# A minibinder on a helix-turn-helix regulator

The starting design is an 89-residue helical minibinder that lays its second and third helices against the target, a helix-turn-helix transcriptional regulator from Actinomycetes, or possibly one domain of it.

Target: MPHASPLERALAERLGLTLRTLREERGLTQEVVAQRSDISRQHLQLLEAGIARRQSREPSNPRIGTLVALAGTLGVPVAQLVDDVFGRQAG

Starting binder: MSIIDKYEEYFKKVVELVKNNEKYKGEIEFSKTALEVFKKERKIDPKIAEEVARYFIKQGLLDLLEALEDVGKEDSEVAKEVKKLKKKV

A model of the two together, with the target as the first chain:
């Protein structure tokens, strides 16, 4: 049984907030961003919510390739996305 | 040896094996940047840095291994190295 730590949940939530903030700042819909990143709109919706599965609500931990595609779609350097999510600064 | 150092050793082997594959260029850049972040955060709070790295490494190793398996379909030397690396995972 997967055991998500509070840190894992916090990181997943920070990723979701980061992605949603970047998308909304650019005036883009979830559908457009998902299409351009080659993921489903439902997948992006879950990522922005910080969860991997709606039923279990376990924290998301997306593939690196998904994050790279999203960074490209949102027009941000990969380094910025990594620092925003995995760096010490939360706000 | 910290998980960050173990991941760096693993990452260096993976990069050498897939460096000529444009498909995985983004994943390599992401992983390299993440290692730099983990090392910076370790200087501030090594316990938290280790936990963050453990979160990333779980998925990051799977993605890099998938890249190696894909390249190994066309390169028998890569396929041999993938088998060795999978025994460690």
């Amino acid at each position: 049984m997967p055991h998500a730590s509070p840190l894992e949940r916090a990181l997943a939530e920070r990723l979701g907030l980061t992605l949603r903030t970047l998308r909304e700042e650019r005036g883009l819909t979830q559908e457009v961003v998902a299409q351009r990143s080659d993921i489903s709109r439902q997948h992006l919706q879950l990522l922005e919510a910080g969860i991997a599965r709606r039923q279990s609500r376990e924290p998301s931990n997306p593939r690196i390739g998904t994050l790279v595609a999203l960074a490209g779609t949102l027009g941000v350097p990969v380094a910025q996305l990594v620092d925003d999510v995995f760096g010490r600064q939360a706000g | 040896m910290s998980i960050i150092d173990k991941y760096e050793e693993y990452f260096k082997k993976v990069v050498e094996l897939v460096k000529n594959n444009e498909k995985y260029k983004g994943e390599i850049e992401f992983s390299k940047t993440a290692l730099e972040v983990f090392k910076k955060e370790r200087k501030i709070d090594p316990k938290i840095a280790e936990e963050v790295a453990r979160y990333f490494i779980k998925q990051g190793l799977l993605d890099l291994l998938e890249a190696l398996e894909d390249v190994g379909k066309e390169d028998s030397e890569v396929a041999k190295e993938v088998k060795k690396l999978k025994k460690k995972v």

Helix 2 sets Phe30 into a hydrophobic patch formed by the target's Ile64, Leu67, Val68, Val78, Val82 and Phe86. Helix 3 runs past the target's Leu7 and Leu11 and along its loop from Ser60 to Arg63. All structures here are models, and every effect on binding is an estimate that no experiment has tested.

Each variant carries one or two swaps in the binder and is compared with the baseline, the best design up to that point.

## Helix 3 and the target's N-terminal helix

The first variant changes glutamate 51, which rests against the target's Leu7, to phenylalanine. Computed binding goes down sharply. The model no longer places the binder reliably, so there are no new contacts to read. A rigid ring may fit this edge poorly, even beside a leucine.

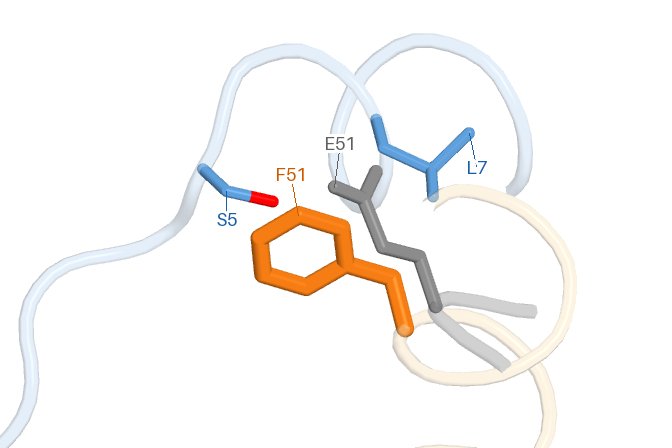
Glutamate 51 to phenylalanine near the target's Ser5 and Leu7, with the old side chain gray, the new one orange and target residues blue. Here and below, any dashes link polar atoms that lie close in one sampled model; some don't hold up in repeat predictions, and the text doesn't count them.

Next comes tyrosine 55 to asparagine. The tyrosine lies against the target's Glu8, Leu11, Asn61 and Phe86, hydrogen-bonds to the Ser60 backbone, and uses its own backbone to bond with Asn61. Predicted affinity falls. The docking becomes uncertain, probably because asparagine is too short to bridge the target's helices and loop as the ring does.

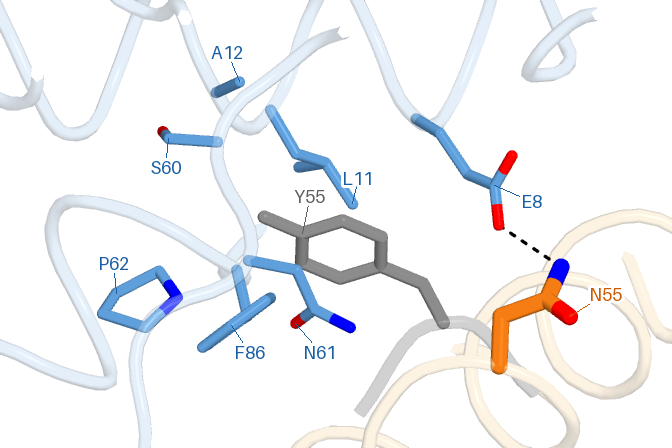
Tyrosine 55 to asparagine, with the target's Glu8, Leu11, Ser60, Asn61 and Phe86.

## The surface around the target's Val82 and Phe86

Two swaps come together: threonine 33 to histidine and valine 52 to isoleucine. The threonine touches the target's Ala79 and Val82, and the valine its Leu7, Leu11 and Phe86. This variant is expected to be a much stronger binder and becomes the baseline. His33 keeps the threonine's contacts and reaches on to hydrogen-bond with the target's Asp83, while Ile52 contacts only Phe86 in this model. The new bond is an attractive explanation, but neither swap is tested alone.

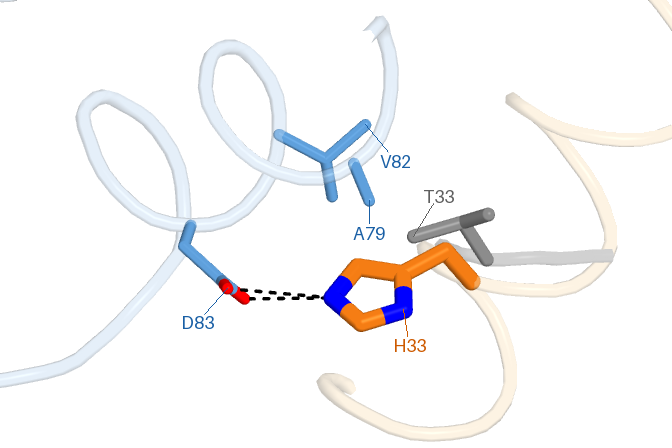
Threonine 33 to histidine beside the target's Ala79, Val82 and Asp83.

With both in place, the next swap takes isoleucine 52, sitting against the target's Phe86, to arginine. It is predicted to impair binding. The arginine reaches the target's Leu7 and Leu11 and bonds to the Phe86 backbone, but it also comes close to the target's Arg14. Charge repulsion and the lost packing against Phe86 likely outweigh those gains.

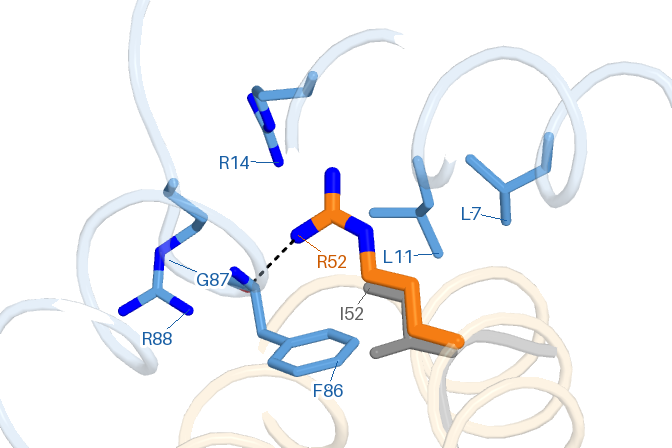
Isoleucine 52 to arginine among the target's Leu7, Leu11, Arg14 and Phe86.

A turn earlier on the same helix, isoleucine 48, which only grazes the target's Leu7, becomes leucine. Predicted affinity falls steeply. The leucine actually settles more firmly against Leu7, so the contacts do not explain the loss.

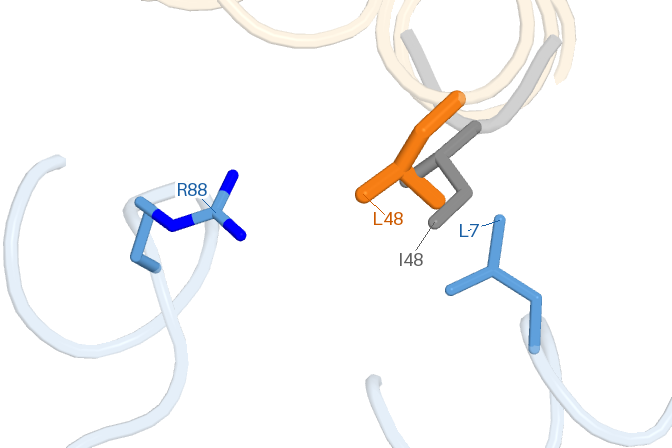
Isoleucine 48 to leucine, with the target's Leu7 and Arg88.

## Along helix 2

Glutamate 41 forms a salt bridge with the target's Arg88, and here it is shortened to aspartate. Computed binding goes down by a wide margin, and no dependable arrangement of the complex emerges. The charge is unchanged, which suggests that the side chain's reach matters.

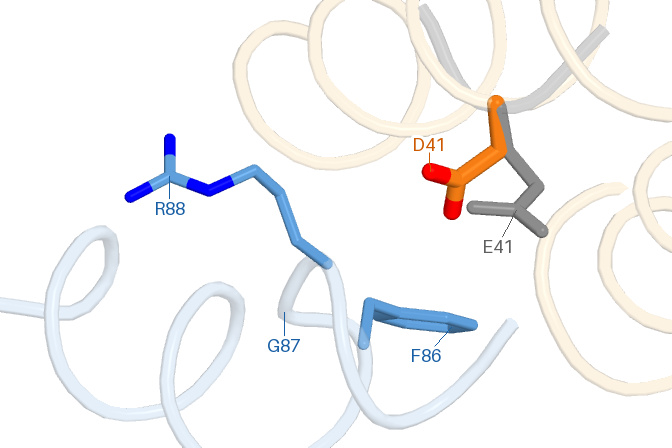
Glutamate 41 to aspartate near the target's Phe86, Gly87 and Arg88.

Toward the other end of the helix, glutamate 29, which brushes the target's Val78, is swapped to tryptophan. The result is expected to be a far weaker binder. Its position on the target is poorly defined; perhaps the rim of the patch cannot accommodate so large a ring.

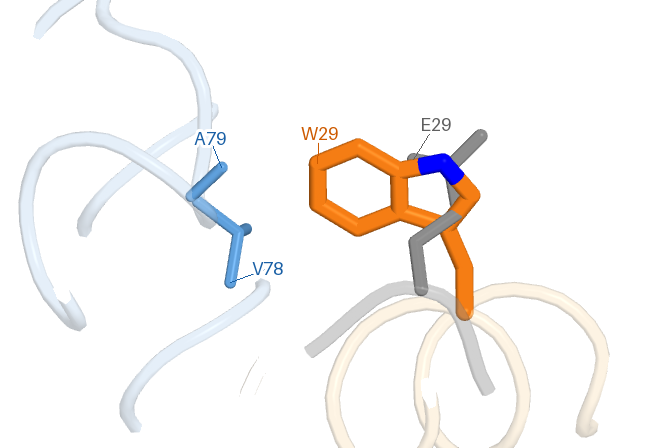
Glutamate 29 to tryptophan beside the target's Val78 and Ala79.

The following variant pairs phenylalanine 30 to methionine with glutamate 41 to glutamine. The phenylalanine fills the target's hydrophobic patch, and the glutamate holds the salt bridge to its Arg88. Predicted affinity rises markedly, and both swaps join the baseline.

Met30 retains the target's Ile64, Leu67, Val68, Val78 and Val82 but lets go of Phe86. Gln41 trades the salt bridge for a hydrogen bond to the Phe86 backbone. A flexible methionine may mold to the patch better, and glutamine keeps glutamate's length while offering a hydrogen-bond donor. The credit cannot be divided, although the salt bridge appears dispensable in this combination.

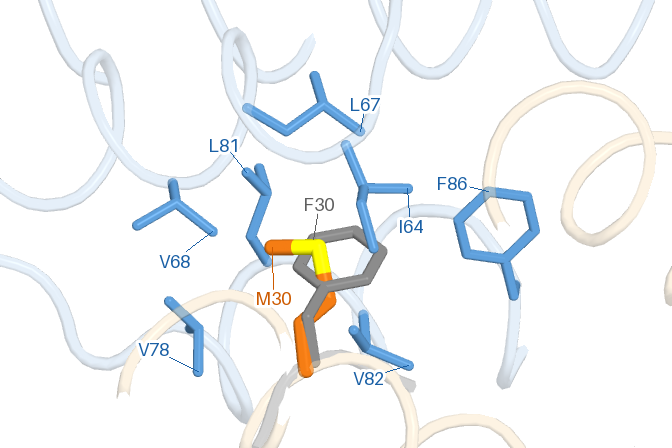
Phenylalanine 30 to methionine among the target's Ile64, Leu67, Val68, Val78, Val82 and Phe86.

## The target's Asn61–Gly65 stretch and the facing side of helix 2

Phenylalanine 38 to alanine arrives with aspartate 63 to asparagine. The phenylalanine skims the target's Phe86; the aspartate lies against the target's Arg63 and Ile64, forming a salt bridge with the former and hydrogen bonds to the Ile64 and Gly65 backbone. Together the swaps are predicted to impair binding severely, and the model cannot settle on a complex. A carboxylate is well suited to an arginine and neighboring backbone amides, so neutralizing it could be costly, but so could removing the ring.

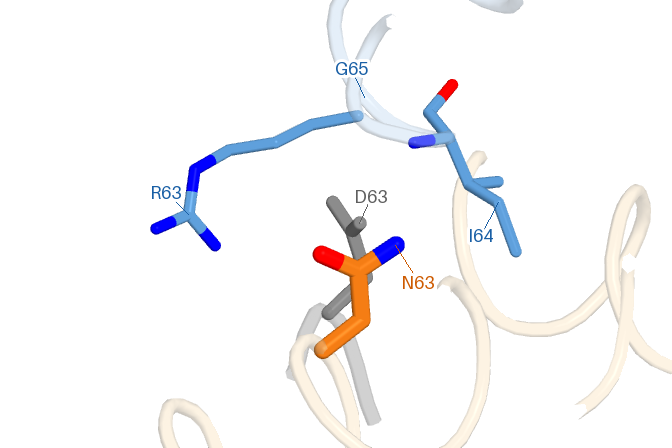
Aspartate 63 to asparagine against the target's Arg63, Ile64 and Gly65.

Another pair is phenylalanine 56 to methionine and glutamine 59 to asparagine. The phenylalanine meets the target's Ile64 and Phe86, while the glutamine lies along its Asn61, Pro62 and Arg63 and bonds to the Asn61 backbone. Computed binding goes down substantially.

Met56 keeps the same partners. Asn59 bonds to the backbone of both Asn61 and Pro62 but stops packing against Asn61. Elsewhere, the binder's Ile52 loses the target's Leu7, which it touches in the current baseline, and the binder's Leu62 no longer packs against the target's Arg63. Either swap may have shifted helix 3 enough to loosen its fit.

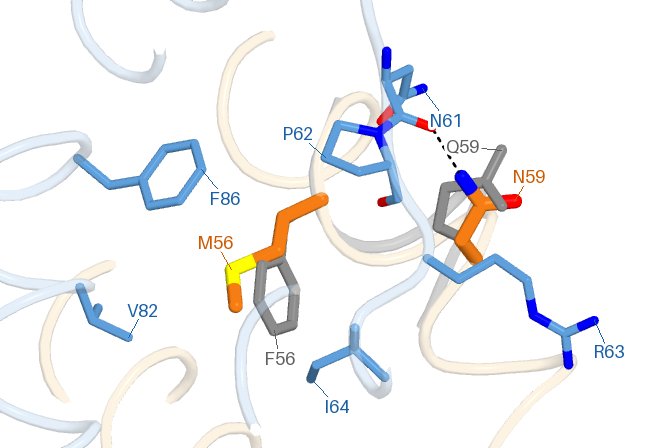
Glutamine 59 to asparagine and phenylalanine 56 to methionine, with the target's Asn61 to Ile64 and Phe86.

Back on helix 2, histidine 33 goes to tyrosine and glutamine 41 to methionine. The histidine covers the target's Ala79, Val82 and Asp83 and bonds to the last of these; the glutamine bonds to the target's Phe86 backbone. Predicted affinity falls a long way, leaving no trustworthy binding mode. Methionine cannot donate the glutamine's bond, and tyrosine may be too long to replace the histidine's, though their effects cannot be separated.

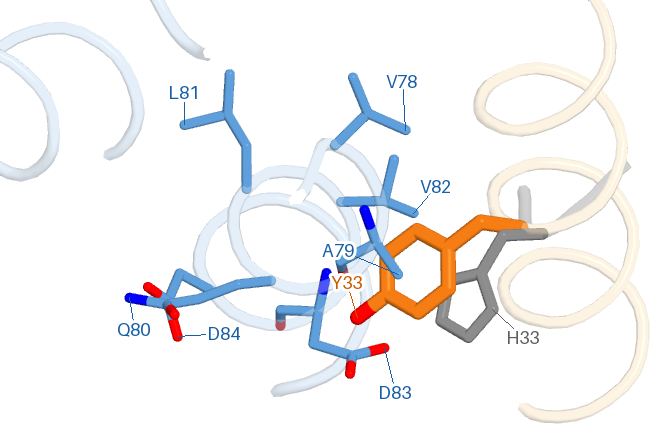
Histidine 33 to tyrosine, with the variant laid onto the earlier design's pose near the target's Ala79, Val82 and Asp83.

Then alanine 34 becomes proline and glutamine 59 becomes alanine. The alanine lightly touches the target's Val82, and the glutamine follows the target's loop from Asn61 to Arg63. This is expected to be a much weaker binder. Its placement is unresolved, and there are two plausible causes: proline tends to disrupt a helix, and alanine can neither span the loop nor make the side-chain hydrogen bond.

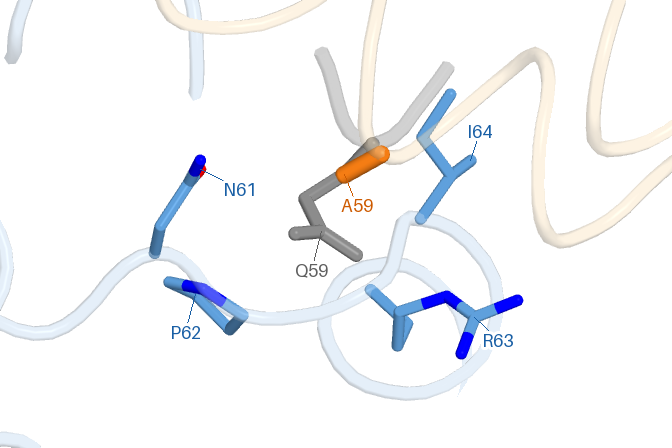
Glutamine 59 to alanine beside the target's Asn61, Pro62, Arg63 and Ile64.

## Outside the contact surface

The binder's arginine 42, on helix 2, has no persistent contact with the target and is swapped to glutamate. Computed binding goes down heavily. The glutamate finds no partner on the target either, so the interface offers no explanation. Reversing the charge might disturb the binder's own fold.

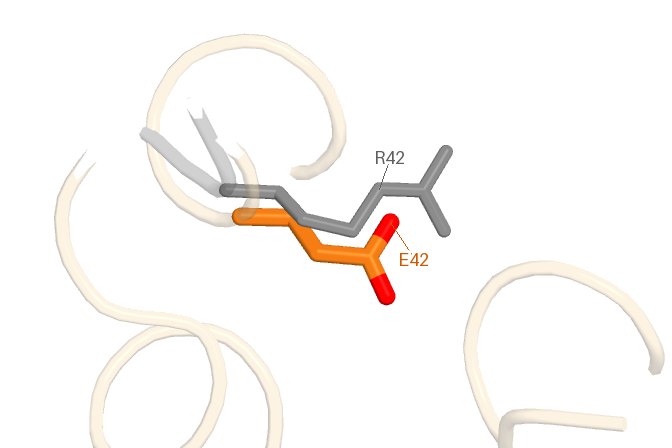
Arginine 42 to glutamate, with no target residue close enough to draw.

On helix 4, the binder's valine 82, likewise without a lasting target contact, changes to isoleucine. Computed binding goes up, and the swap is carried into the baseline. The isoleucine also stays clear of the target, and the binder's Glu27 loses a contact with the target's Val68. Neither accounts for the gain; better packing within the binder is one possibility.

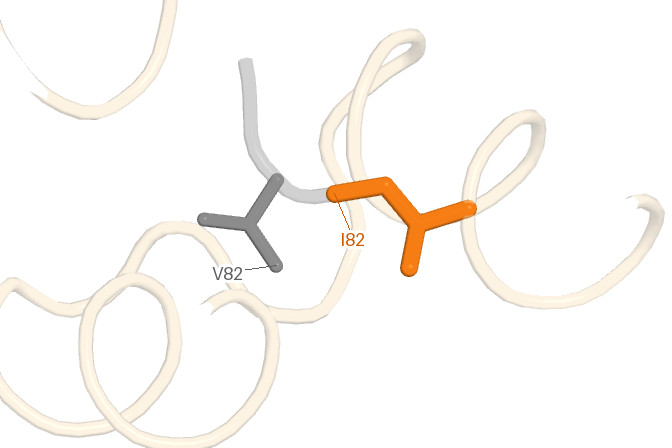
The binder's valine 82 to isoleucine, with the old binder laid onto the new pose and no target residue close enough to draw.

## Beside the target's Arg63

Leucine 62 leans on the target's Arg63 and hydrogen-bonds to it through its own backbone. It is swapped to lysine, and predicted affinity stays about level, so the baseline stands. The lysine keeps the packing but not the backbone bond. Its long chain can presumably lie along the arginine while holding the charges apart.

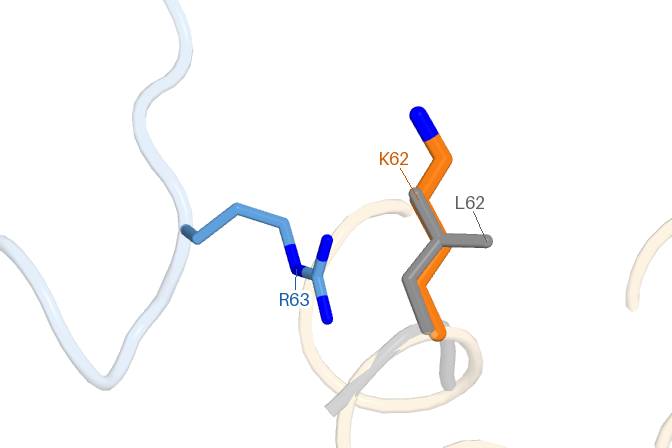
Leucine 62 to lysine beside the target's Arg63.

The same leucine 62, against the target's Arg63, is also changed to methionine. Computed binding is essentially unchanged, and leucine stays. Again the packing survives without the backbone bond, suggesting that a stretch of nonpolar side chain is enough here.

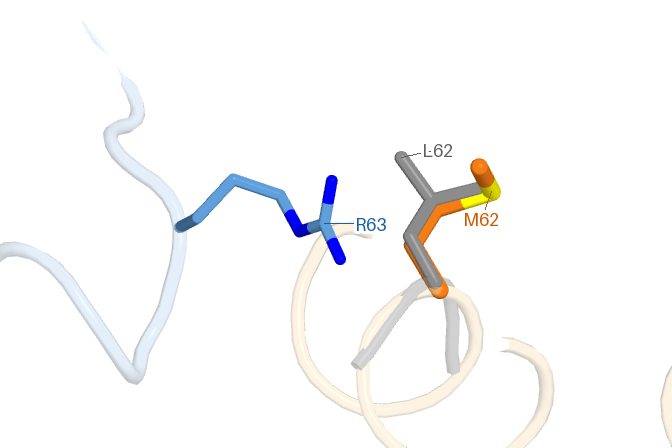
Leucine 62 to methionine beside the target's Arg63.

## What the target asks of a binder

The best design carries five swaps: phenylalanine 30 to methionine, threonine 33 to histidine, glutamate 41 to glutamine, valine 52 to isoleucine and valine 82 to isoleucine. It is expected to be a far stronger binder than the start, and its interface is modeled with confidence.

Best binder: MSIIDKYEEYFKKVVELVKNNEKYKGEIEMSKHALEVFKKQRKIDPKIAEEIARYFIKQGLLDLLEALEDVGKEDSEVAKEIKKLKKKV

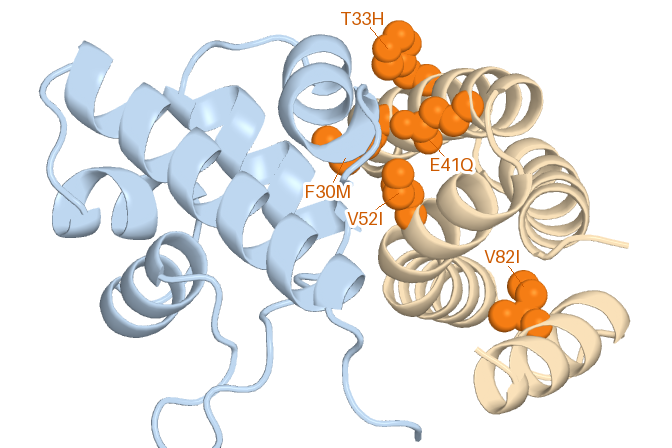
The whole final complex, with the target pale blue, the binder pale orange and side chains that differ from the start as orange spheres.

The predictions favor a hydrophobic center with polar anchors around it. On helix 2, that means flexible Met30 in the patch around the target's Ile64 and Val82, His33 bonding to the target's Asp83, and a long polar Gln41 reaching its Phe86 backbone. Each was introduced alongside another swap, so their individual worth is uncertain.

On helix 3, the models favor a branched hydrophobic residue at 52 and tyrosine at 55, facing the target's Leu11 and Phe86. They also support keeping Phe56 against the target's Ile64 and Phe86, Gln59 along its loop, and Asp63 paired with its Arg63, though these three were changed only in pairs. Binder position 62 accepts leucine, lysine or methionine.

The predictions argue against large rings at binder positions 29 and 51, a positive charge at 52 near the target's Arg14, shorter side chains at 41 and 55, and probably proline within helix 2. They also favor keeping the binder's Ile48, Arg42 and Ile82, which show that residues with little or no target contact can still shift computed binding.